# Designing a minibinder against a Rhodococcus phosphodiesterase

The target is a phosphodiesterase from Rhodococcus: MPFRAASALRQARVFHPDGVMFRGEVRRVAPDGHGLPLQSGDVLARLSKGIGLPFGIPDIGGLAFRRFGRSPDEQDWDVLLAGSGKGIVGRMIPWPARSWGTAEFSTLMPLQYDGRSWWLRAVATESPTGAMNLENARDALFSNRMEFRIDQACGADDFVPLAYLRPTGPSGISDAQVGFDPVRNSHPQVRPAPEWLRAVRQSAYRNSREGRPTDALPRPAPPRPF

The starting binder is: MALFDQLEKLGYFKKSPDAVKFFKEKLEEFKEKVLSYKDISEEQEEKFTEKFYEILLEFAKFLDENLGLNLVEEFKKMRQ

Predicted structure:
């Protein structure tokens, strides 16, 4: 275990470090041309706590990675995922988990690519036990006991595997936390969907007003059989 | 706090900056209170966990009232 990693990780976060930086590999398993254009390659990644709550209190986690471009003309691609609920609605909602192994991470909003809306999520392929703390994260990441499956979904379809993210060791950047920026470091053909919140609001409005004579539940329409 | 920075980058808060500040401060206060303990029992941990979910539910209620969303119902489902 590299002793230096602990010192480097604490330099800018004097009292409350929030994450663990690691080197890794993404290996694409989706067929060529199917779905989002995430290709195999080396990554710099971060597994993090969102709030920073101690003990065994659930926290909203984060998983971010930068897939490095393979030529001077290919842009790095930063993917940011946040601890989320599950399913078609839950993927939009930040949500706490009690452990790294039970967390699901999502983009929280769709990505636009090739005329379609896509979602990404990540889950650990092993289930590390214990609290969602940085000590458990380091142990899992650096003992080859944690790998993430990255899944994609088109629109409301089920998630299917896209790639695996495997940790390969401590980060090689000892003195800096890398700022992940999915706006600056994006695949040129993949854009976040900036109006997704408006669509969610319009759907909620339509459900509560247009289809109902009363509020949320079957408030009986006044019986007219009179 | 790292969660709110990430949500801001995703565009969650472009229409409600004052509410974000209020709830970020509320979560920071909660976090600092919990961090003031050197150790806690399982019973205290569950009480803090319930308080954390209550704060999240308050935020969902605020967003529902001001943005016309239905987050409170979804939060309740996910607690189940």
């Amino acid at each position: 275990m590299p002793f230096r990693a602990a010192s480097a990780l604490r330099q800018a976060r004097v009292f409350h470090p929030d994450g663990v930086m690691f080197r890794g590999e993404v290996r694409r398993v989706a067929p060529d041309g199917h779905g989002l254009p995430l290709q195999s390659g080396d990554v710099l990644a971060r597994l993090s706590k969102g709030i920073g709550l101690p003990f065994g209190i659930p926290d909203i986690g984060g998983l971010a990675f930068r897939r490095f471009g393979r030529s001077p003309d290919e842009q790095d691609w930063d993917v940011l995922l946040a601890g989320s609920g599950k399913g078609i609605v839950g993927r939009m909602i930040p949500w706490p988990a009690r452990s790294w192994g039970t967390a699901e991470f999502s983009t929280l909003m769709p990505l636009q690519y090739d005329g379609r809306s896509w979602w990404l999520r990540a889950v650990a392929t092993e289930s590390p036990t214990g609290a969602m703390n940085l000590e458990n994260a380091r142990d899992a990441l650096f003992s080859n006991r944690m790998e993430f499956r990255i899944d994609q979904a088109c629109g409301a379809d089920d998630f299917v595997p896209l790639a695996y993210l495997r940790p390969t060791g401590p980060s090689g950047i000892s003195d800096a936390q890398v700022g992940f920026d999915p706006v600056r470091n994006s695949h040129p053909q993949v854009r976040p969907a900036p109006e997704w919140l408006r669509a969610v609001r319009q759907s909620a409005y339509r459900n509560s007003r247009e289809g109902r004579p009363t509020d949320a539940l079957p408030r009986p329409a006044p019986p007219r059989p009179f | 706090m790292a969660l709110f920075d990430q949500l801001e980058k995703l565009g969650y808060f472009k229409k409600s900056p004052d509410a974000v500040k209020f709830f970020k401060e509320k979560l920071e206060e909660f976090k600092e209170k919990v961090l003031s303990y050197k150790d806690i029992s399982e019973e205290q941990e569950e009480k803090f966990t319930e308080k954390f979910y209550e704060i999240l539910l308050e935020f969902a209620k605020f967003l529902d009232e001001n943005l016309g969303l239905n987050l409170v119902e979804e939060f309740k489902k996910m607690r189940q």

Every structure and outcome below is computed from a structural model, so each is plausible but has not been measured.

## The target's loop from G50 to I60

What happens when the starting binder takes I40L, E45K and F52Y?

It is predicted to bind far worse. L40 still meets the target's F55, and Y52 still meets its I51, L53 and P96, but K45 loses a hydrogen bond to the backbone of target G56. The binder shifts, and its L3, L7 and F48 lose contacts. The missing bond or a hydroxyl in nonpolar surroundings could be responsible. The start remains the current lead.

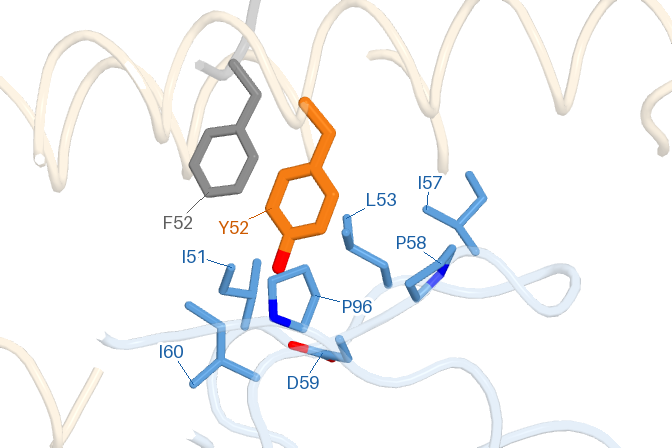
F52Y is shown near target I51, L53 and P96, with the old side chain gray, the new one orange and the target's residues blue. Each close-up shows one of several predicted models, with close polar atoms joined by dashes; the description keeps to bonds found in a majority of the models.

How do E45N, F52R and L71V compare with the current lead?

The predicted effect is strongly negative. R52, on binder helix 3, hydrogen-bonds to the backbone of target P58 but gives up I51, L53 and P96. N45 bonds to the target backbone at F55 instead of G56, V71 keeps target I93, and the binder shifts. A charged side chain probably fills the phenylalanine's hydrophobic site poorly, although this design does not isolate it.

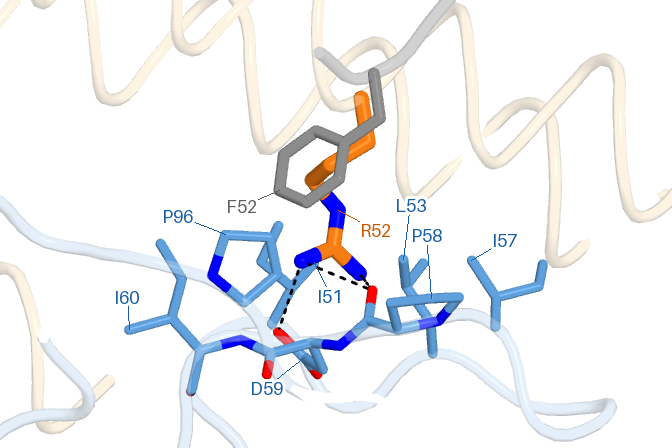
F52R appears with target I51, L53, P58 and P96.

What follows from K31L, E42D and R79L?

This design is predicted to bind far worse, and the model cannot place it reliably, so its contacts are unknown. In the current lead, K31 on helix 2 lies along target I51, G52 and L53 and bonds to the I51 backbone, which a leucine side chain cannot do. R79 rests on target W95, while E42 has no steady partner. Which change matters most is unclear.

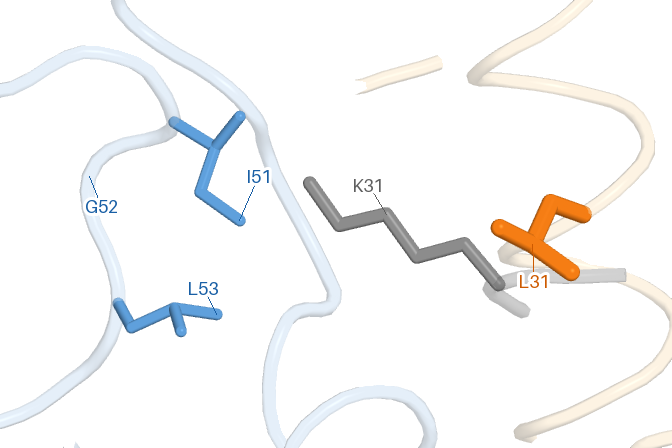
K31L is drawn beside target I51, G52 and L53.

## The binder's connecting loops

What do the loop substitutions Y37F and L69M do?

Predicted binding is about the same, and neither is kept. Either ring at position 37 only grazes target F55. M69 loses the leucine's contact with target R201 and the binder shifts, which suggests that this contact is dispensable.

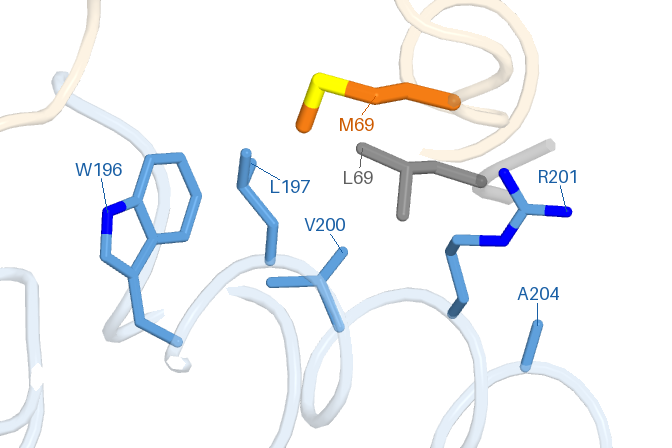
L69M is shown with target L197, V200, R201 and A204.

And D39E with G68A, in the same loops?

Their predicted effect is negative. Position 39 stays at the fringe of target F55, while A68 loses the glycine's faint contact with target R201 and Y205. The binder moves, bringing its Q6 to target L80 and its D64 into a salt bridge with R201. These contacts do not explain the decline; the loop may need a backbone shape that glycine adopts more easily.

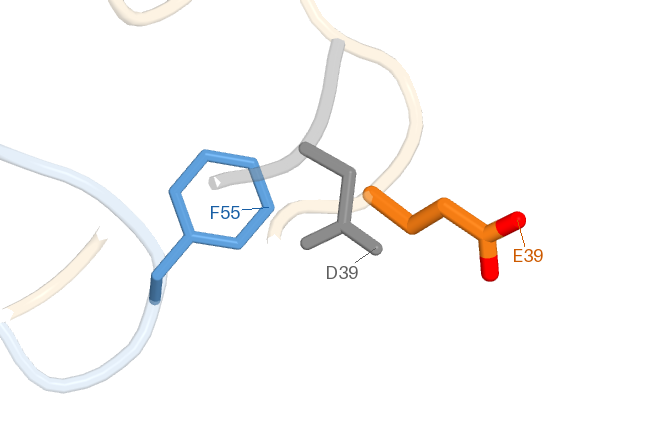
D39E is drawn next to target F55.

## Helix 1 and the target's strands

How does the binder respond to A2E, Q6M and L10M, all on helix 1?

It is predicted to bind better and becomes the current lead, carrying all three substitutions forward. E2 keeps the backbone hydrogen bond with target G50 and adds a salt bridge to R46 and a hydrogen bond to S48. M6 settles against target G62, which the glutamine only brushed. M10 retains target L108 and exchanges M109 for L80, L81, A82 and T107.

A carboxylate plausibly suits the arginine and serine, while flexible, nonpolar methionines can mold to the strand surface. No single substitution can take the credit.

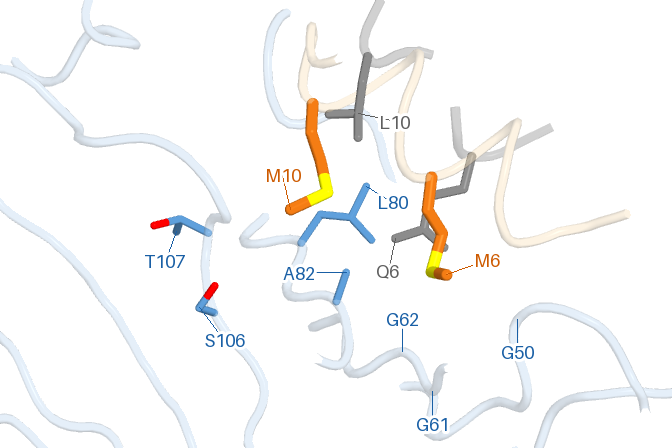
L10M and Q6M appear with target G62, L80, A82 and T107.

## Helix 4 and the target's I93 and W95

What is the effect of adding L67I, E74M and M78F?

The design is predicted to bind worse. I67 finds target W196, but helix 4 loses much of its hold as the binder shifts. Position 74 leaves target V89 and I93, and position 78 leaves I93 and W95. The binder's unchanged F75 and R79 also lose contacts there. Extra hydrophobicity seems of little use when the helix no longer sits against its patch.

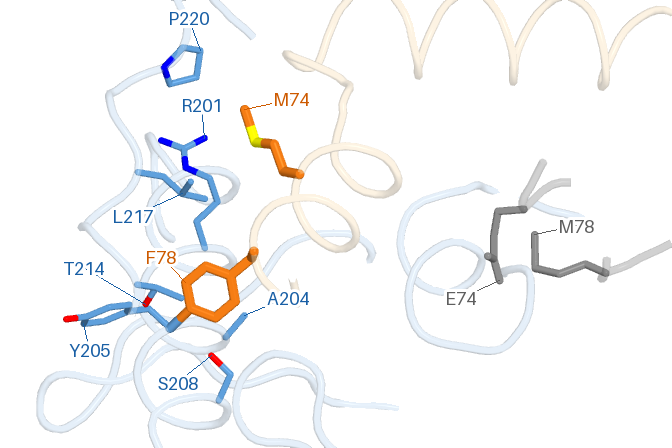
M78F and E74M are shown with target R201, A204, Y205 and S208, with the old binder laid onto the new pose.

What if the current lead takes I40S and F75Y?

The predicted effect is large and negative, and the binder adopts a different pose. S40, in a loop, scarcely reaches target F55, against which the isoleucine rested. Y75 loses target I93 and only skims W95. Both substitutions make a hydrophobic contact more polar, and either could unseat the binder.

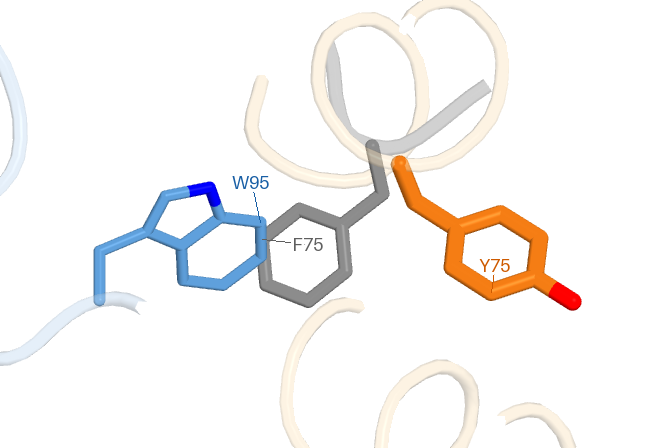
F75Y is shown near target W95, with the old binder overlaid on the new pose.

## Around the target's F55 and G50

Where do E8Q and V34E leave the design?

It is predicted to bind worse. Position 8 has no steady target contact before or after. V34, on helix 2, nestles among target P54, F55 and I57, whereas E34 engages none of them, probably because a carboxylate is ill suited to that nonpolar surface. The binder shifts, and its E2 loses the hydrogen bonds to target S48 and G50.

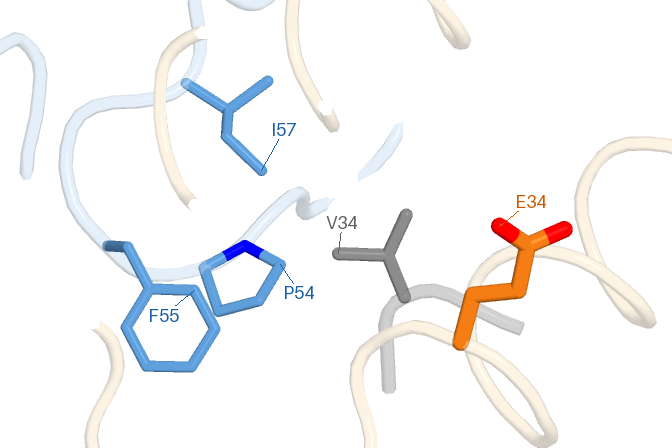
V34E is drawn with target P54, F55 and I57.

What comes of Y37L and D39Y in the nearby binder loop?

The predicted effect is neutral, so the current lead stands. Both positions remain in only glancing contact with target F55. Contacts appear elsewhere, including a hydrogen bond from binder Y12 to target W196, without a net benefit.

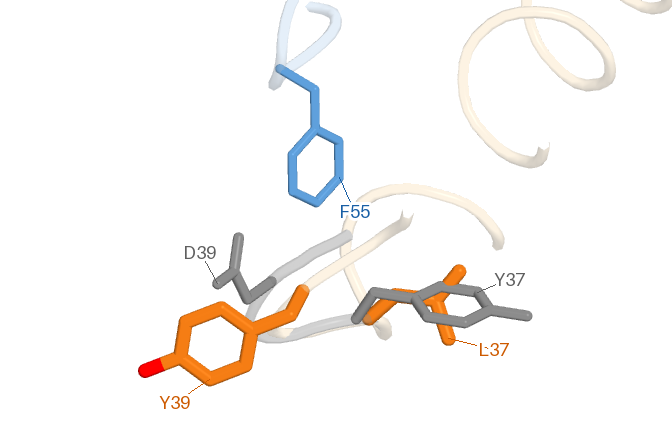
D39Y and Y37L appear beside target F55.

How does a design with E2D, M6R and R79H fare?

It is predicted to bind worse. D2 keeps the negative charge but loses target R46, S48 and G50, touching F15 instead. R6 trades contact with target G62 for hydrogen bonds to the backbone of L80 and T107, while H79 stays on target W95. The binder shifts, and its L3 also loses a backbone bond to G50. Aspartate may be too short to stand in for glutamate, or the arginine may displace helix 1.

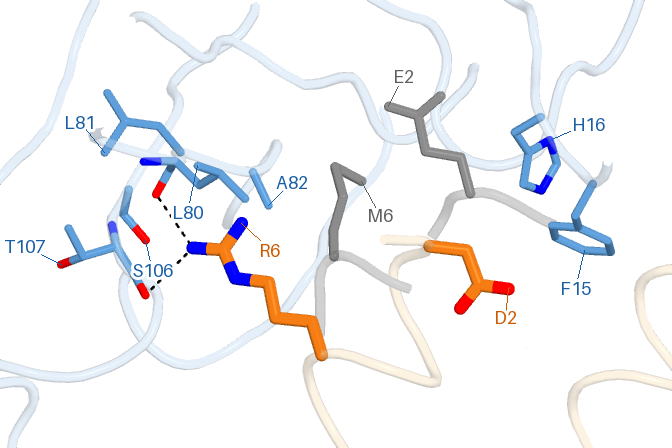
E2D and M6R are shown with target F15, L80 and T107.

What about K31R, V34I and F62Y?

Predicted binding is essentially unchanged, and none is carried forward. R31 keeps the bond to the backbone of target I51 but loses G52 and the salt bridge that K31 makes with target D18 in the current lead. I34 meets the same target P54, F55 and I57 as valine, and position 62 stays out of steady contact. Helix 2 seems to tolerate substitutions that preserve its chemistry.

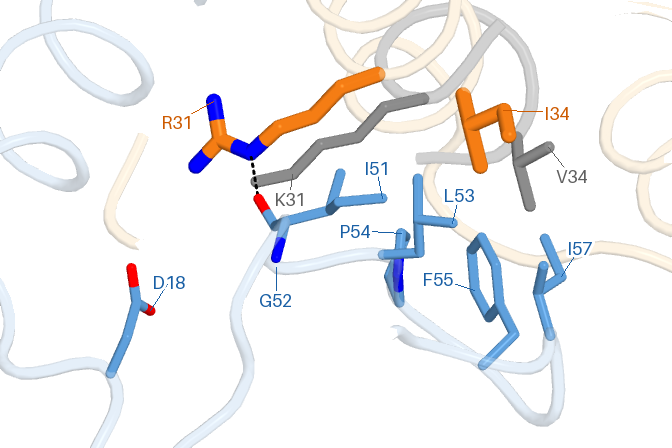
K31R and V34I are drawn with target D18, I51, L53, P54, F55 and I57.

## The target's stretch from G85 to R98

What do L7V and M78Q change?

The predicted effect is about neutral, and the current lead stays. The shorter V7 loses target P94. Q78 gives up target I93 but keeps W95, reaches G85 and hydrogen-bonds to the backbone of K86. Position 78 appears to accept a polar residue that finds a partner, although gains and losses may be cancelling.

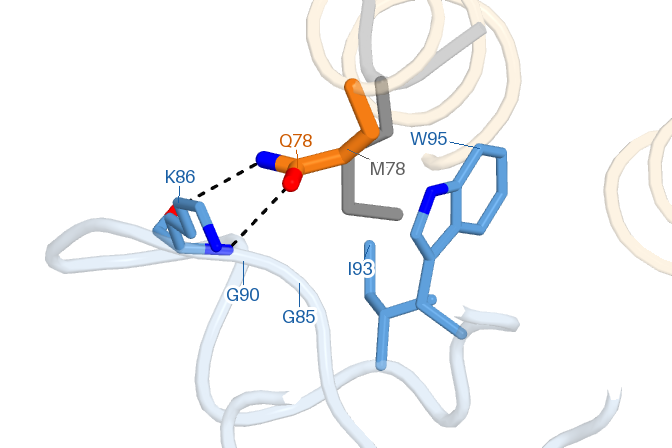
M78Q appears with target G85, K86, I93 and W95.

What happens with T49Y and F52Y on helix 3?

This design is predicted to bind far worse. Y49 keeps target P58 and adds P96, while Y52 loses P96 and hydrogen-bonds to target D59. The binder shifts, breaking the backbone bond between its L3 and target G50. Both designs containing F52Y move and fare poorly, which suggests that the hydroxyl fits badly with or without a partner. Neither isolates it, however, and the bulk of Y49 may also matter.

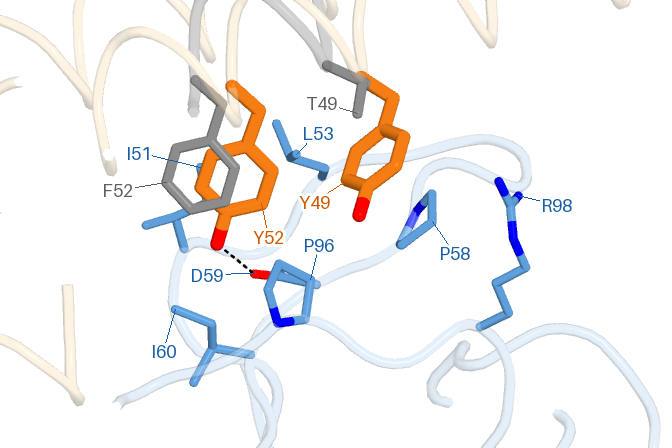
F52Y and T49Y are shown with target I51, L53, P58, D59 and P96.

How do K15L and L71F affect the current lead?

The predicted effect is positive, and both are kept in the new current lead. In a binder loop, L15 rests against target L197, where the lysine had no steady contact. On helix 4, F71 keeps target I93 and extends to V89 and M92. Each substitution covers more nonpolar surface, a likely source of the gain, though their shares cannot be separated.

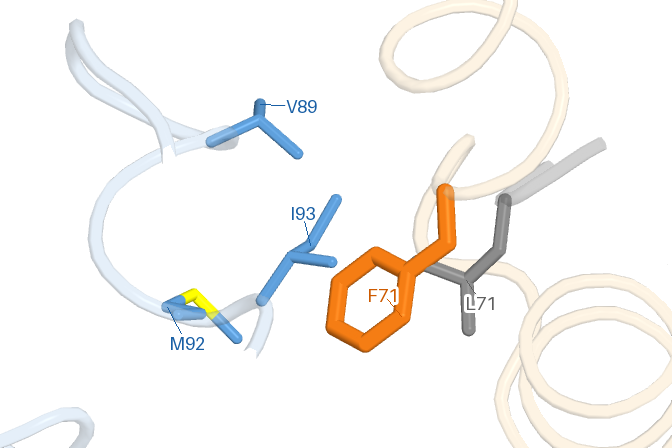
L71F is drawn with target V89, M92 and I93.

What results from adding K38I and T49W?

The design is predicted to bind far worse. I38, in a loop, reaches target A5, and W49 keeps target P58 while adding R98. Elsewhere some contacts form and others vanish, including binder M6 with target L80 and binder Y12 with target M92. These exchanges do not readily explain so large a drop, but as with T49Y, a big ring may crowd a site that suits threonine.

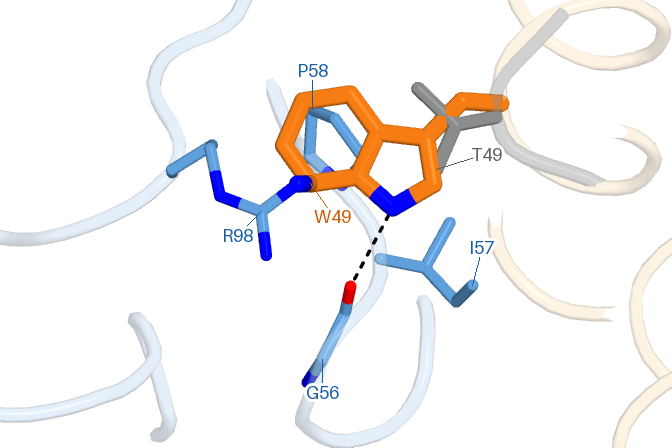
T49W appears with target G56, I57, P58 and R98.

What is the outcome of L15P with F71M?

The predicted effect is negative, and both are dropped. P15 loses target L197, and M71 holds target I93 but not V89 or M92. Binder K9 also loses its bond to the backbone of target F180. This undoes the local gains from L15 and F71, supporting their value as a pair, although proline may also constrain the loop.

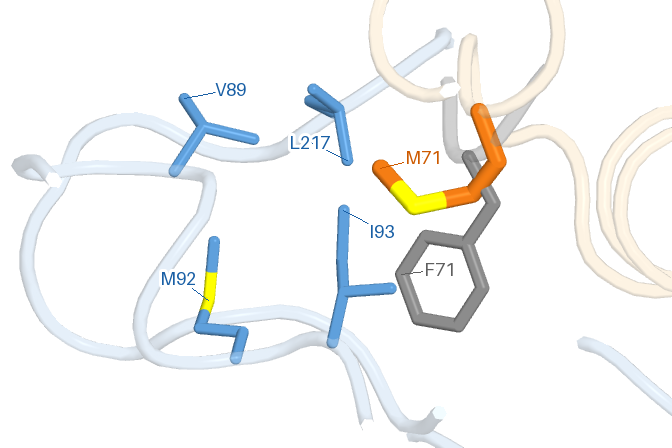
F71M is shown with target V89, M92, I93 and L217.

## The whole interface

The best design carries A2E, Q6M, L10M, K15L and L71F. It is predicted to bind far better than the start, and its interface is modelled with confidence.

Its sequence is: MELFDMLEKMGYFKLSPDAVKFFKEKLEEFKEKVLSYKDISEEQEEKFTEKFYEILLEFAKFLDENLGLNFVEEFKKMRQ

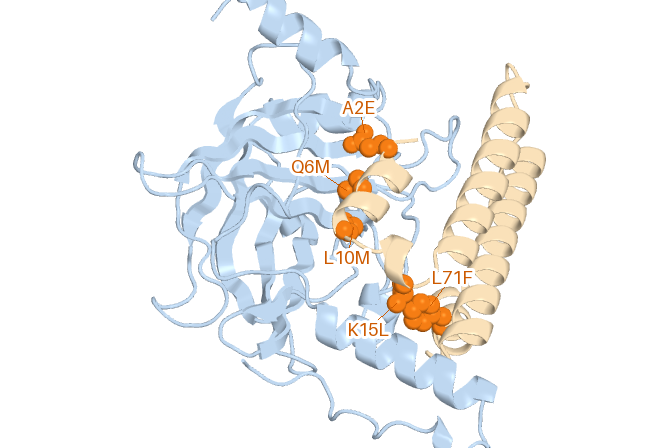
The final complex shows the target in pale blue and the binder in pale orange, with side chains that differ from the start as orange spheres.

The predictions favor a largely hydrophobic interface with a few well-placed polar contacts. On helix 1, they favor glutamate at position 2 for target R46 and S48, methionines at 6 and 10 for the strands around target L80, and intact backbone bonds from positions 2 and 3 to target G50.

Along the target's loop from G50 to I60, the favored binder has lysine or arginine at 31, valine or isoleucine at 34, isoleucine at 40, glutamate at 45, a compact threonine at 49 and phenylalanine at 52. Elsewhere, leucine at 15 covers target L197, phenylalanine at 71 spans target V89, M92 and I93, and the binder's F75, M78 and R79 rest against target W95.

The predictions argue against charge at 34 or 52, an added hydroxyl at 52 or 75, and large rings at 49. They also give little reward to new contacts that come with a shift breaking established ones. Because every design changes several residues at once, these preferences remain inferences from combinations.